Shaping a nanobody against a YbjN domain protein

The starting design is a 117-residue nanobody modelled against a YbjN domain-containing protein from Oxalobacteraceae. Every structure here is computed, and every effect on binding is a judgment from a predicted interface, not a measurement.

Target: MDANLFTQSETNGLQMRDVSLFDDGSGGSCTLHVQTSPFQAQVVFFFDDPSLSAFVEQLKGLENTLEGQARLGNTYEDPYIRFVGNGMGHVIVDGVLQVSGDHMQRLEFEFRTDQTALGPFIQGLLEVAESNKL

Starting nanobody: DVQLVESGGGVVQPGGSLRLSCVASGYSGIPAIMGWYRQAPGKEREKVAHITDRGYTSYADSAKGRFTISRDESKNTVYLQMNSLRPEDTAAYYCRAVVQIGAIEYWGQGTLVTVSS

Predicted complex (target, then binder):
Amino acid sequence: MDANLFTQSETNGLQMRDVSLFDDGSGGSCTLHVQTSPFQAQVVFFFDDPSLSAFVEQLKGLENTLEGQARLGNTYEDPYIRFVGNGMGHVIVDGVLQVSGDHMQRLEFEFRTDQTALGPFIQGLLEVAESNKL
Amino acid sequence: DVQLVESGGGVVQPGGSLRLSCVASGYSGIPAIMGWYRQAPGKEREKVAHITDRGYTSYADSAKGRFTISRDESKNTVYLQMNSLRPEDTAAYYCRAVVQIGAIEYWGQGTLVTVSS
């Protein structure tokens, strides 16, 4: 199950692929692809704060009012994605991707999108939530 | 390049058990996610279970309560303990691994499980 944020710009976007929720309700995982010119990254993204359902509700509020924010990330770690409305019809997408190993890799990104990109993204996330109830 | 080698498949009677193993090699780190998918003849490949490098699990409804996924101490080997097997569990079982950097997906060659009376 995938959720895709496609902007009008070919150079920016965010995709959550293979979204899966953990059985104990503690969070989930996905493959996260972020394209934010001139960079792009593809990583495994773990998330535990807030719940996916709460994140979706925050996104719905943002889509409706273009104010406020929606954040999906981790309680005690840096990786996150965030959507922030400016009240003027624009949504800023920002976040931090980080992977650890022998050497740490970190990408801090930001790009603009608008209300029309949120609907398909939200719908993709709702389908994930419905699949995992079964 | 990562290679995944499955083992443990075979023929069992309904109600029987099998333990599948998958060993990942050729990767200098620990795959972020390892898991099992299956494909029965004429059907689409479907998730059975996966486990993260932090130990979190996710099971398909068809597997809950009967199958257990686990990872060894090195986290390069994943197991699927399959209990209370049914004829509908007959399929080729494929190991999947996703590495952290690039989120690159790797698949094994598959191991056949046949449950027949």

Numbering is sequential along each chain, rather than following an antibody scheme. The nanobody's CDR2 lies along the target loop from S20 to D23, while CDR3 meets strand residues T31, Q42 to V44 and V99, and CDR1 also leans on V44. Every swap below is in the nanobody.

Trial 1. The swaps are I33->L/G102->A/A103->V. I33 rests on target V44, G102 hydrogen-bonds through its backbone to target Q42, and A103 sits against target T31, Q42 and V43. Predicted binding is much weaker, and no reliable pose emerges. Extra bulk may crowd the CDR3 contact, but the three effects cannot be separated.

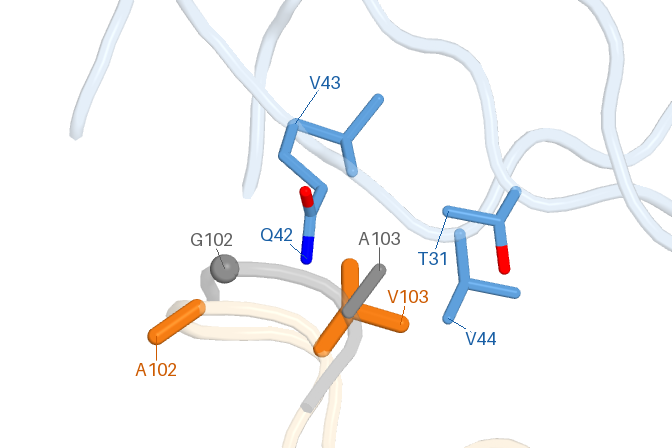
A103->V and G102->A near target T31, Q42, V43 and V44, with old side chains gray, new ones orange and target residues blue. Here and below, any dashes link polar atoms that lie close in one sampled model; some don't hold up in repeat predictions, and the text doesn't count them.

Trial 2. S58->G removes a CDR2 hydroxyl; the serine hydrogen-bonds to target S20 and the backbone of L21. This one swap makes predicted binding far weaker and leaves the placement uncertain. The small polar side chain probably helps anchor CDR2 to the target loop.

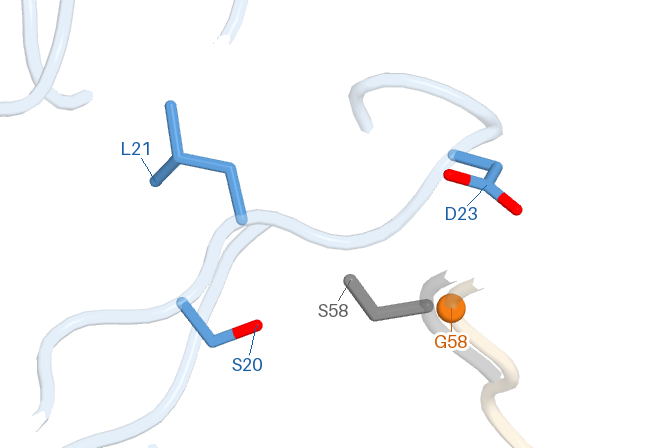
S58->G beside target S20, L21 and D23.

Trial 3. In A32->Y/Q100->L/G102->S, the old A32 touches target V44, Q100 contacts target V44 and V99 and hydrogen-bonds to the V44 backbone, and G102 bonds to target Q42. Predicted binding weakens sharply, with no dependable pose. Tyrosine may be too large, and leucine lacks glutamine's hydrogen-bonding amide, but neither is tested alone.

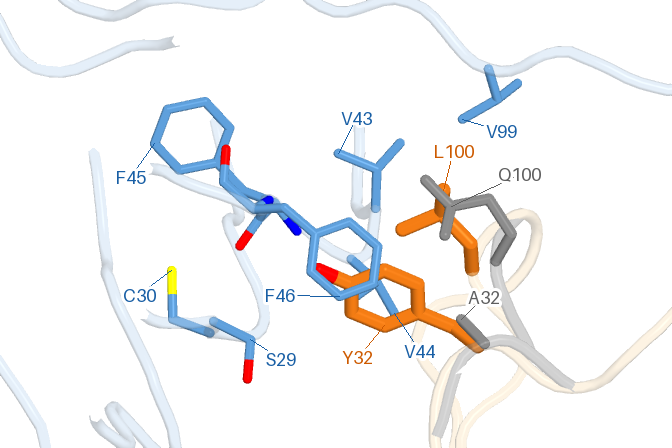
Q100->L and A32->Y, laid onto the earlier design's pose, with target S29, C30, V43 to F46 and V99.

Trial 4. R96->G takes away the CDR3 arginine that forms a salt bridge with target D18. The result is far weaker predicted binding and an unsettled pose. Losing the charge pair may matter, or glycine may loosen the base of CDR3.

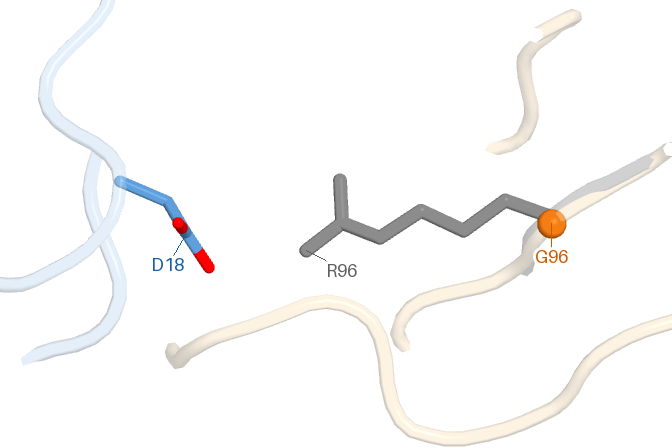
R96->G, laid onto the earlier design's pose, with target D18.

Trial 5. R54->K/G102->S alters the salt bridge from R54 to target E77 and the glycine bonded to target Q42. Predicted binding is essentially unchanged. K54 finds no lasting partner, and S102 keeps a backbone hydrogen bond to Q42, though the backbone-to-backbone one goes. The E77 bridge looks dispensable, and serine at 102 is unlikely to explain trial 3 by itself.

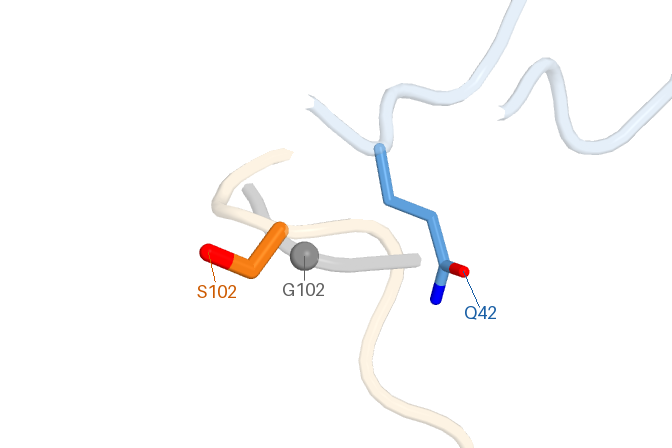
G102->S next to target Q42.

Trial 6. S58->A/G102->L changes the serine bonded to target S20 and L21, and again the glycine at target Q42. Predicted binding is weaker, and the nanobody cannot be placed with confidence. Alanine, like glycine, lacks the hydroxyl, which fits trial 2, although the leucine may contribute.

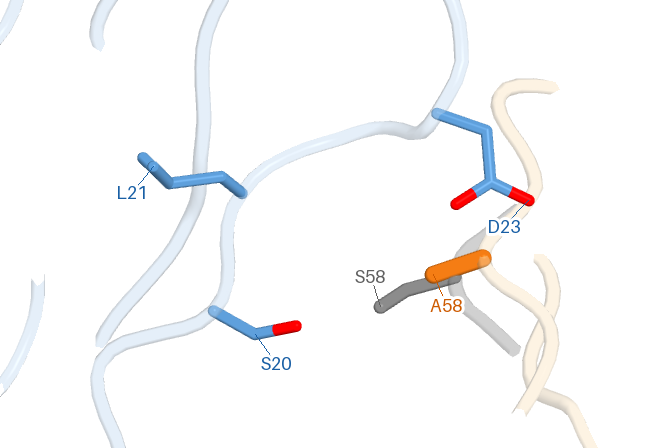
S58->A with target S20, L21 and D23.

Trial 7. T57->Y replaces a CDR2 residue whose backbone pairs with that of target D23. Predicted binding is stronger, and this becomes the best design so far. Y57 keeps the backbone bond and lays its side chain against D23, while neighbouring Y56 gains contact with target S26. The broad ring probably adds contact surface without disturbing the pairing.

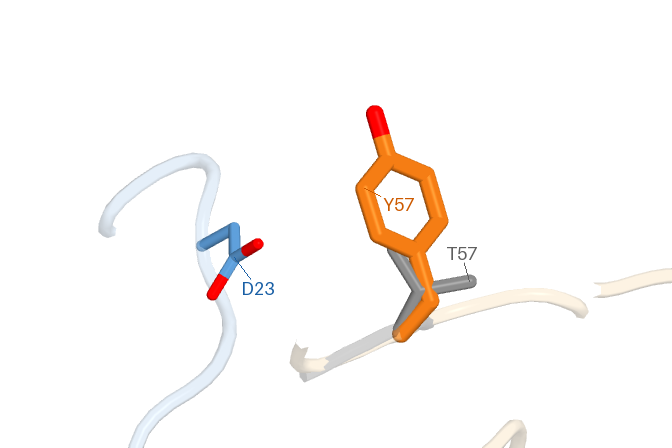
T57->Y alongside target D23.

Trial 8. Next comes Y56->R/Y59->R. Y56 lies against target F22 and S26, and the backbone of Y59 hydrogen-bonds to target D23. The pair strengthens predicted binding and is carried forward. R56 still touches F22 and bonds to the S26 backbone, while R59 keeps its backbone bond and adds a salt bridge to D23. Positive charge plausibly suits this acidic loop. Elsewhere, R54 regains its bridge to target E77, I101 leaves target V99, and G102 loses its backbone pairing with target Q42.

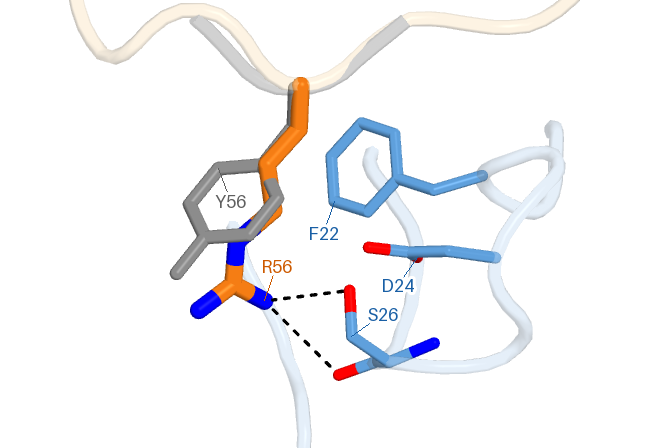
Y56->R near target F22, D24 and S26.

Trial 9. R54->I/Y57->K removes the arginine paired with target E77 and the ring resting on target D23. Weaker predicted binding follows. I54 has no regular partner, and K57 keeps only the backbone bond. R56 gains a salt bridge to target D24 and the two lost CDR3 contacts return, yet these do not compensate. Since trial 5 tolerates losing the E77 bridge, the missing ring is the likelier cause.

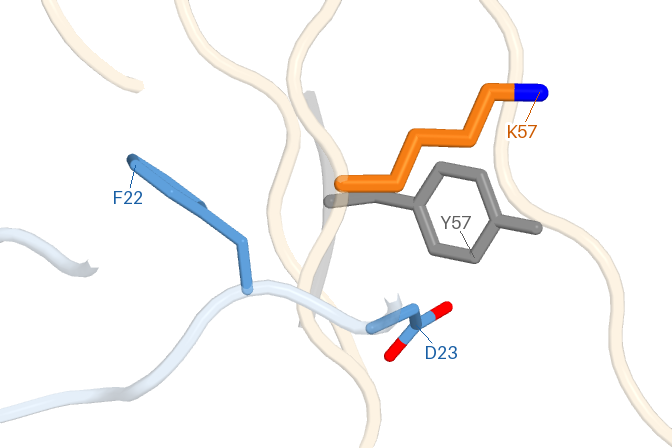
Y57->K with target F22 and D23.

Trial 10. The swaps are P31->F/H50->M/I101->L. In the best design so far, H50 hydrogen-bonds to target S20, while P31 and I101 make no consistent contact. Predicted binding comes out stronger, and all three are kept. M50 settles against target F22 and L101 against target V99 and Q105; F31 still has no steady partner. A32 also reaches target F46, and the backbones of Q100 and G102 pair with target V44 and Q42. Better hydrophobic packing is a reasonable explanation, though no single swap can be credited.

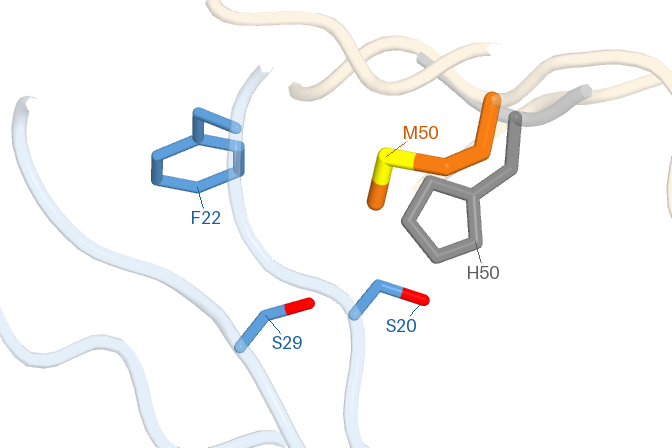
H50->M among target S20, F22 and S29.

Trial 11. R96->T replaces an arginine that by now only grazes target D18. Predicted binding holds level, and the swap is not kept. T96 makes no stable contact, and the nanobody's E105 is no longer close to the like-charged D18. Arginine thus seems optional here. Trial 4 may reflect glycine's flexibility, or the starting design's greater reliance on the bridge.

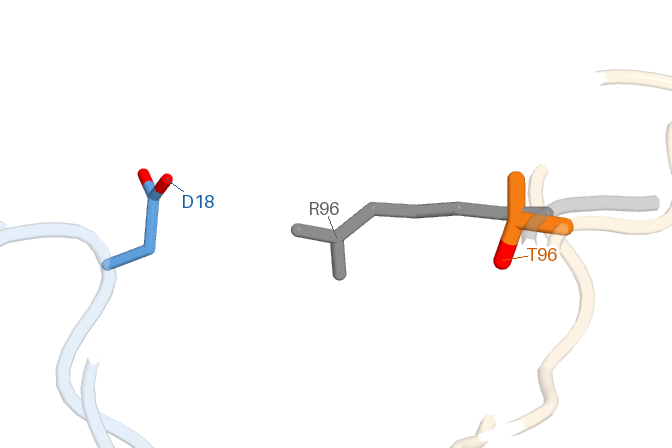
R96->T near target D18.

Trial 12. R59->K changes the residue holding target D23 by both a backbone bond and a salt bridge. There is little change in predicted binding, so R59 stays. Lysine keeps the backbone bond but not the bridge, suggesting that this particular charge pair adds little.

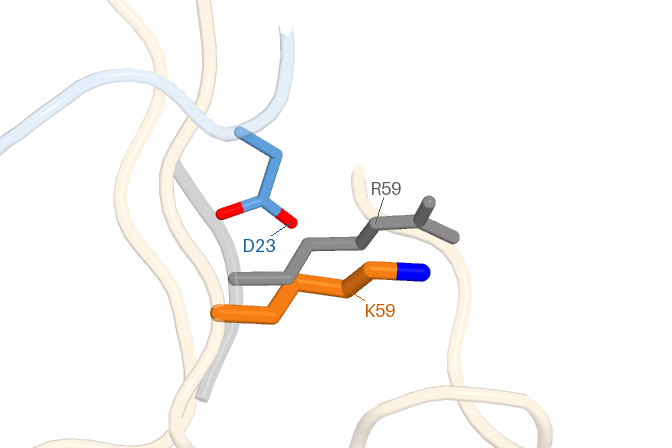
R59->K beside target D23.

Trial 13. R56->Y restores the original residue in place of an arginine that touches target F22 and hydrogen-bonds to target S26. Predicted binding is about the same, and R56 remains. Tyrosine lies against both residues, so either large side chain appears able to cover this spot.

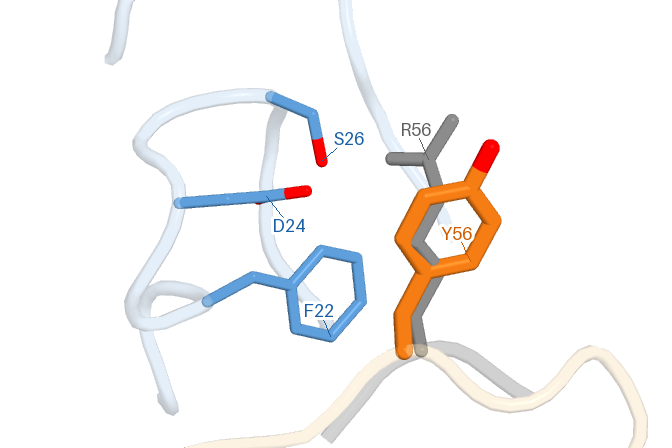
R56->Y with target F22, D24 and S26.

Trial 14. Y57->L/L101->F exchanges the ring on target D23 and the leucine on target V99 and Q105. This weakens predicted binding. F101 reaches the same partners, but L57 retains only its backbone bond, and M50 loses contact with target F22. The result again suggests a preference for tyrosine at 57, though phenylalanine may also fit poorly at 101.

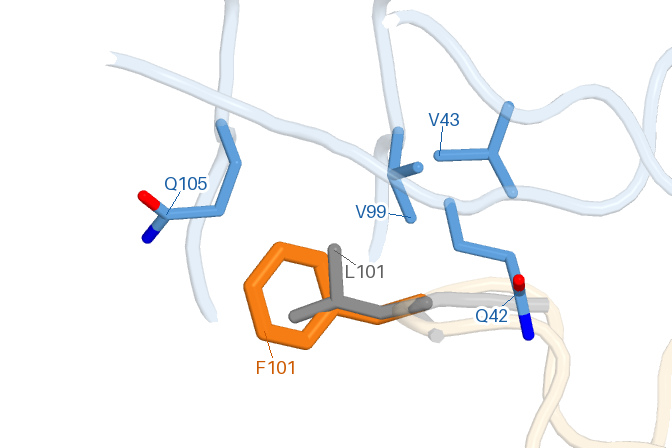
L101->F near target Q42, V43, V99 and Q105.

Trial 15. In S58->D/R59->A/Q100->R, the old S58 bonds to the target L21 backbone, R59 holds target D23, and Q100 engages target V44 and V99. Predicted binding is far weaker. D58 touches L21 but brings negative charge close to D23, and A59 scarcely reaches D23. R100 gains target F46 and a salt bridge to E77, but loses one hydrogen bond to the V44 backbone. Repulsion and lost anchoring at the acidic loop probably outweigh the gains.

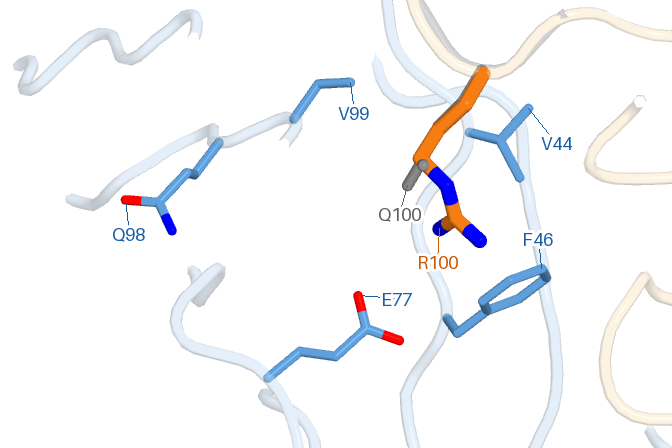
Q100->R with target V44, F46, E77, Q98 and V99.

Trial 16. T52->N/G102->K changes a threonine nestled against target F22 and F46, and the glycine bonded to target Q42. Predicted binding drops steeply. N52 touches only F46, and although K102 keeps the backbone bonds, A103 loses contact with Q42. A more polar residue may suit the two aromatic rings poorly, or lysine may disturb CDR3.

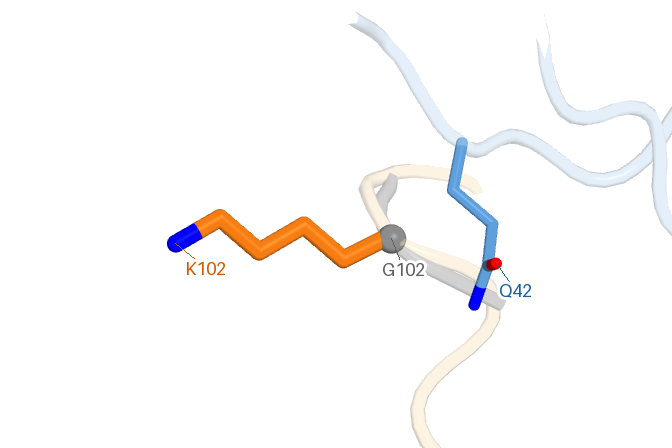
G102->K next to target Q42.

The best design overall comes from trial 10 and carries P31->F/H50->M/Y56->R/T57->Y/Y59->R/I101->L. Its modelled interface is confident, and its predicted binding is far stronger than that of the starting design.

Final nanobody: DVQLVESGGGVVQPGGSLRLSCVASGYSGIFAIMGWYRQAPGKEREKVAMITDRGRYSRADSAKGRFTISRDESKNTVYLQMNSLRPEDTAAYYCRAVVQLGAIEYWGQGTLVTVSS

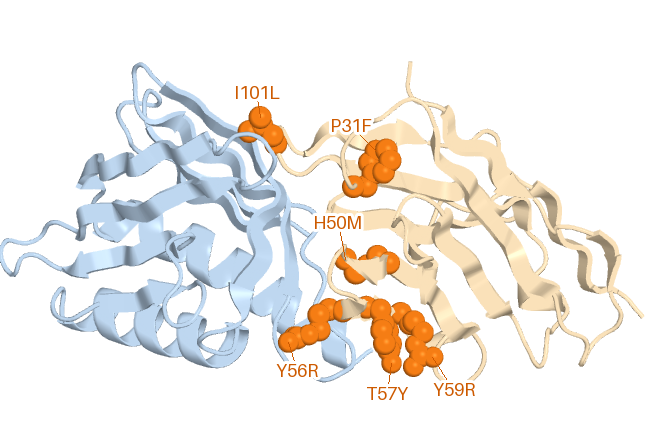
The whole final complex, with the target pale blue, the nanobody pale orange and side chains that differ from the start as orange spheres.

The predictions favor a binder that holds two neighbouring regions of this target. Along the target's S20 to S26 loop, they favor serine at binder position 58, tyrosine at 57, and backbone bonds from 57 and 59 to D23. Position 56 accepts arginine or tyrosine, and 59 accepts arginine or lysine. Around target F22, F46, V44 and V99, the favored design offers largely nonpolar surfaces from A32, I33, M50, T52, V98 and L101, while Q100 and G102 pair with the target strand and a small A103 lies against it.

The predictions argue against losing the hydroxyl at 58, placing an acid near target D23, or putting glycine at 96. They also disfavor bulky residues at 32, 102 and 103, though those are tried only alongside other swaps. Individual salt bridges appear to matter less than close packing and hydrogen bonds to the target's backbone.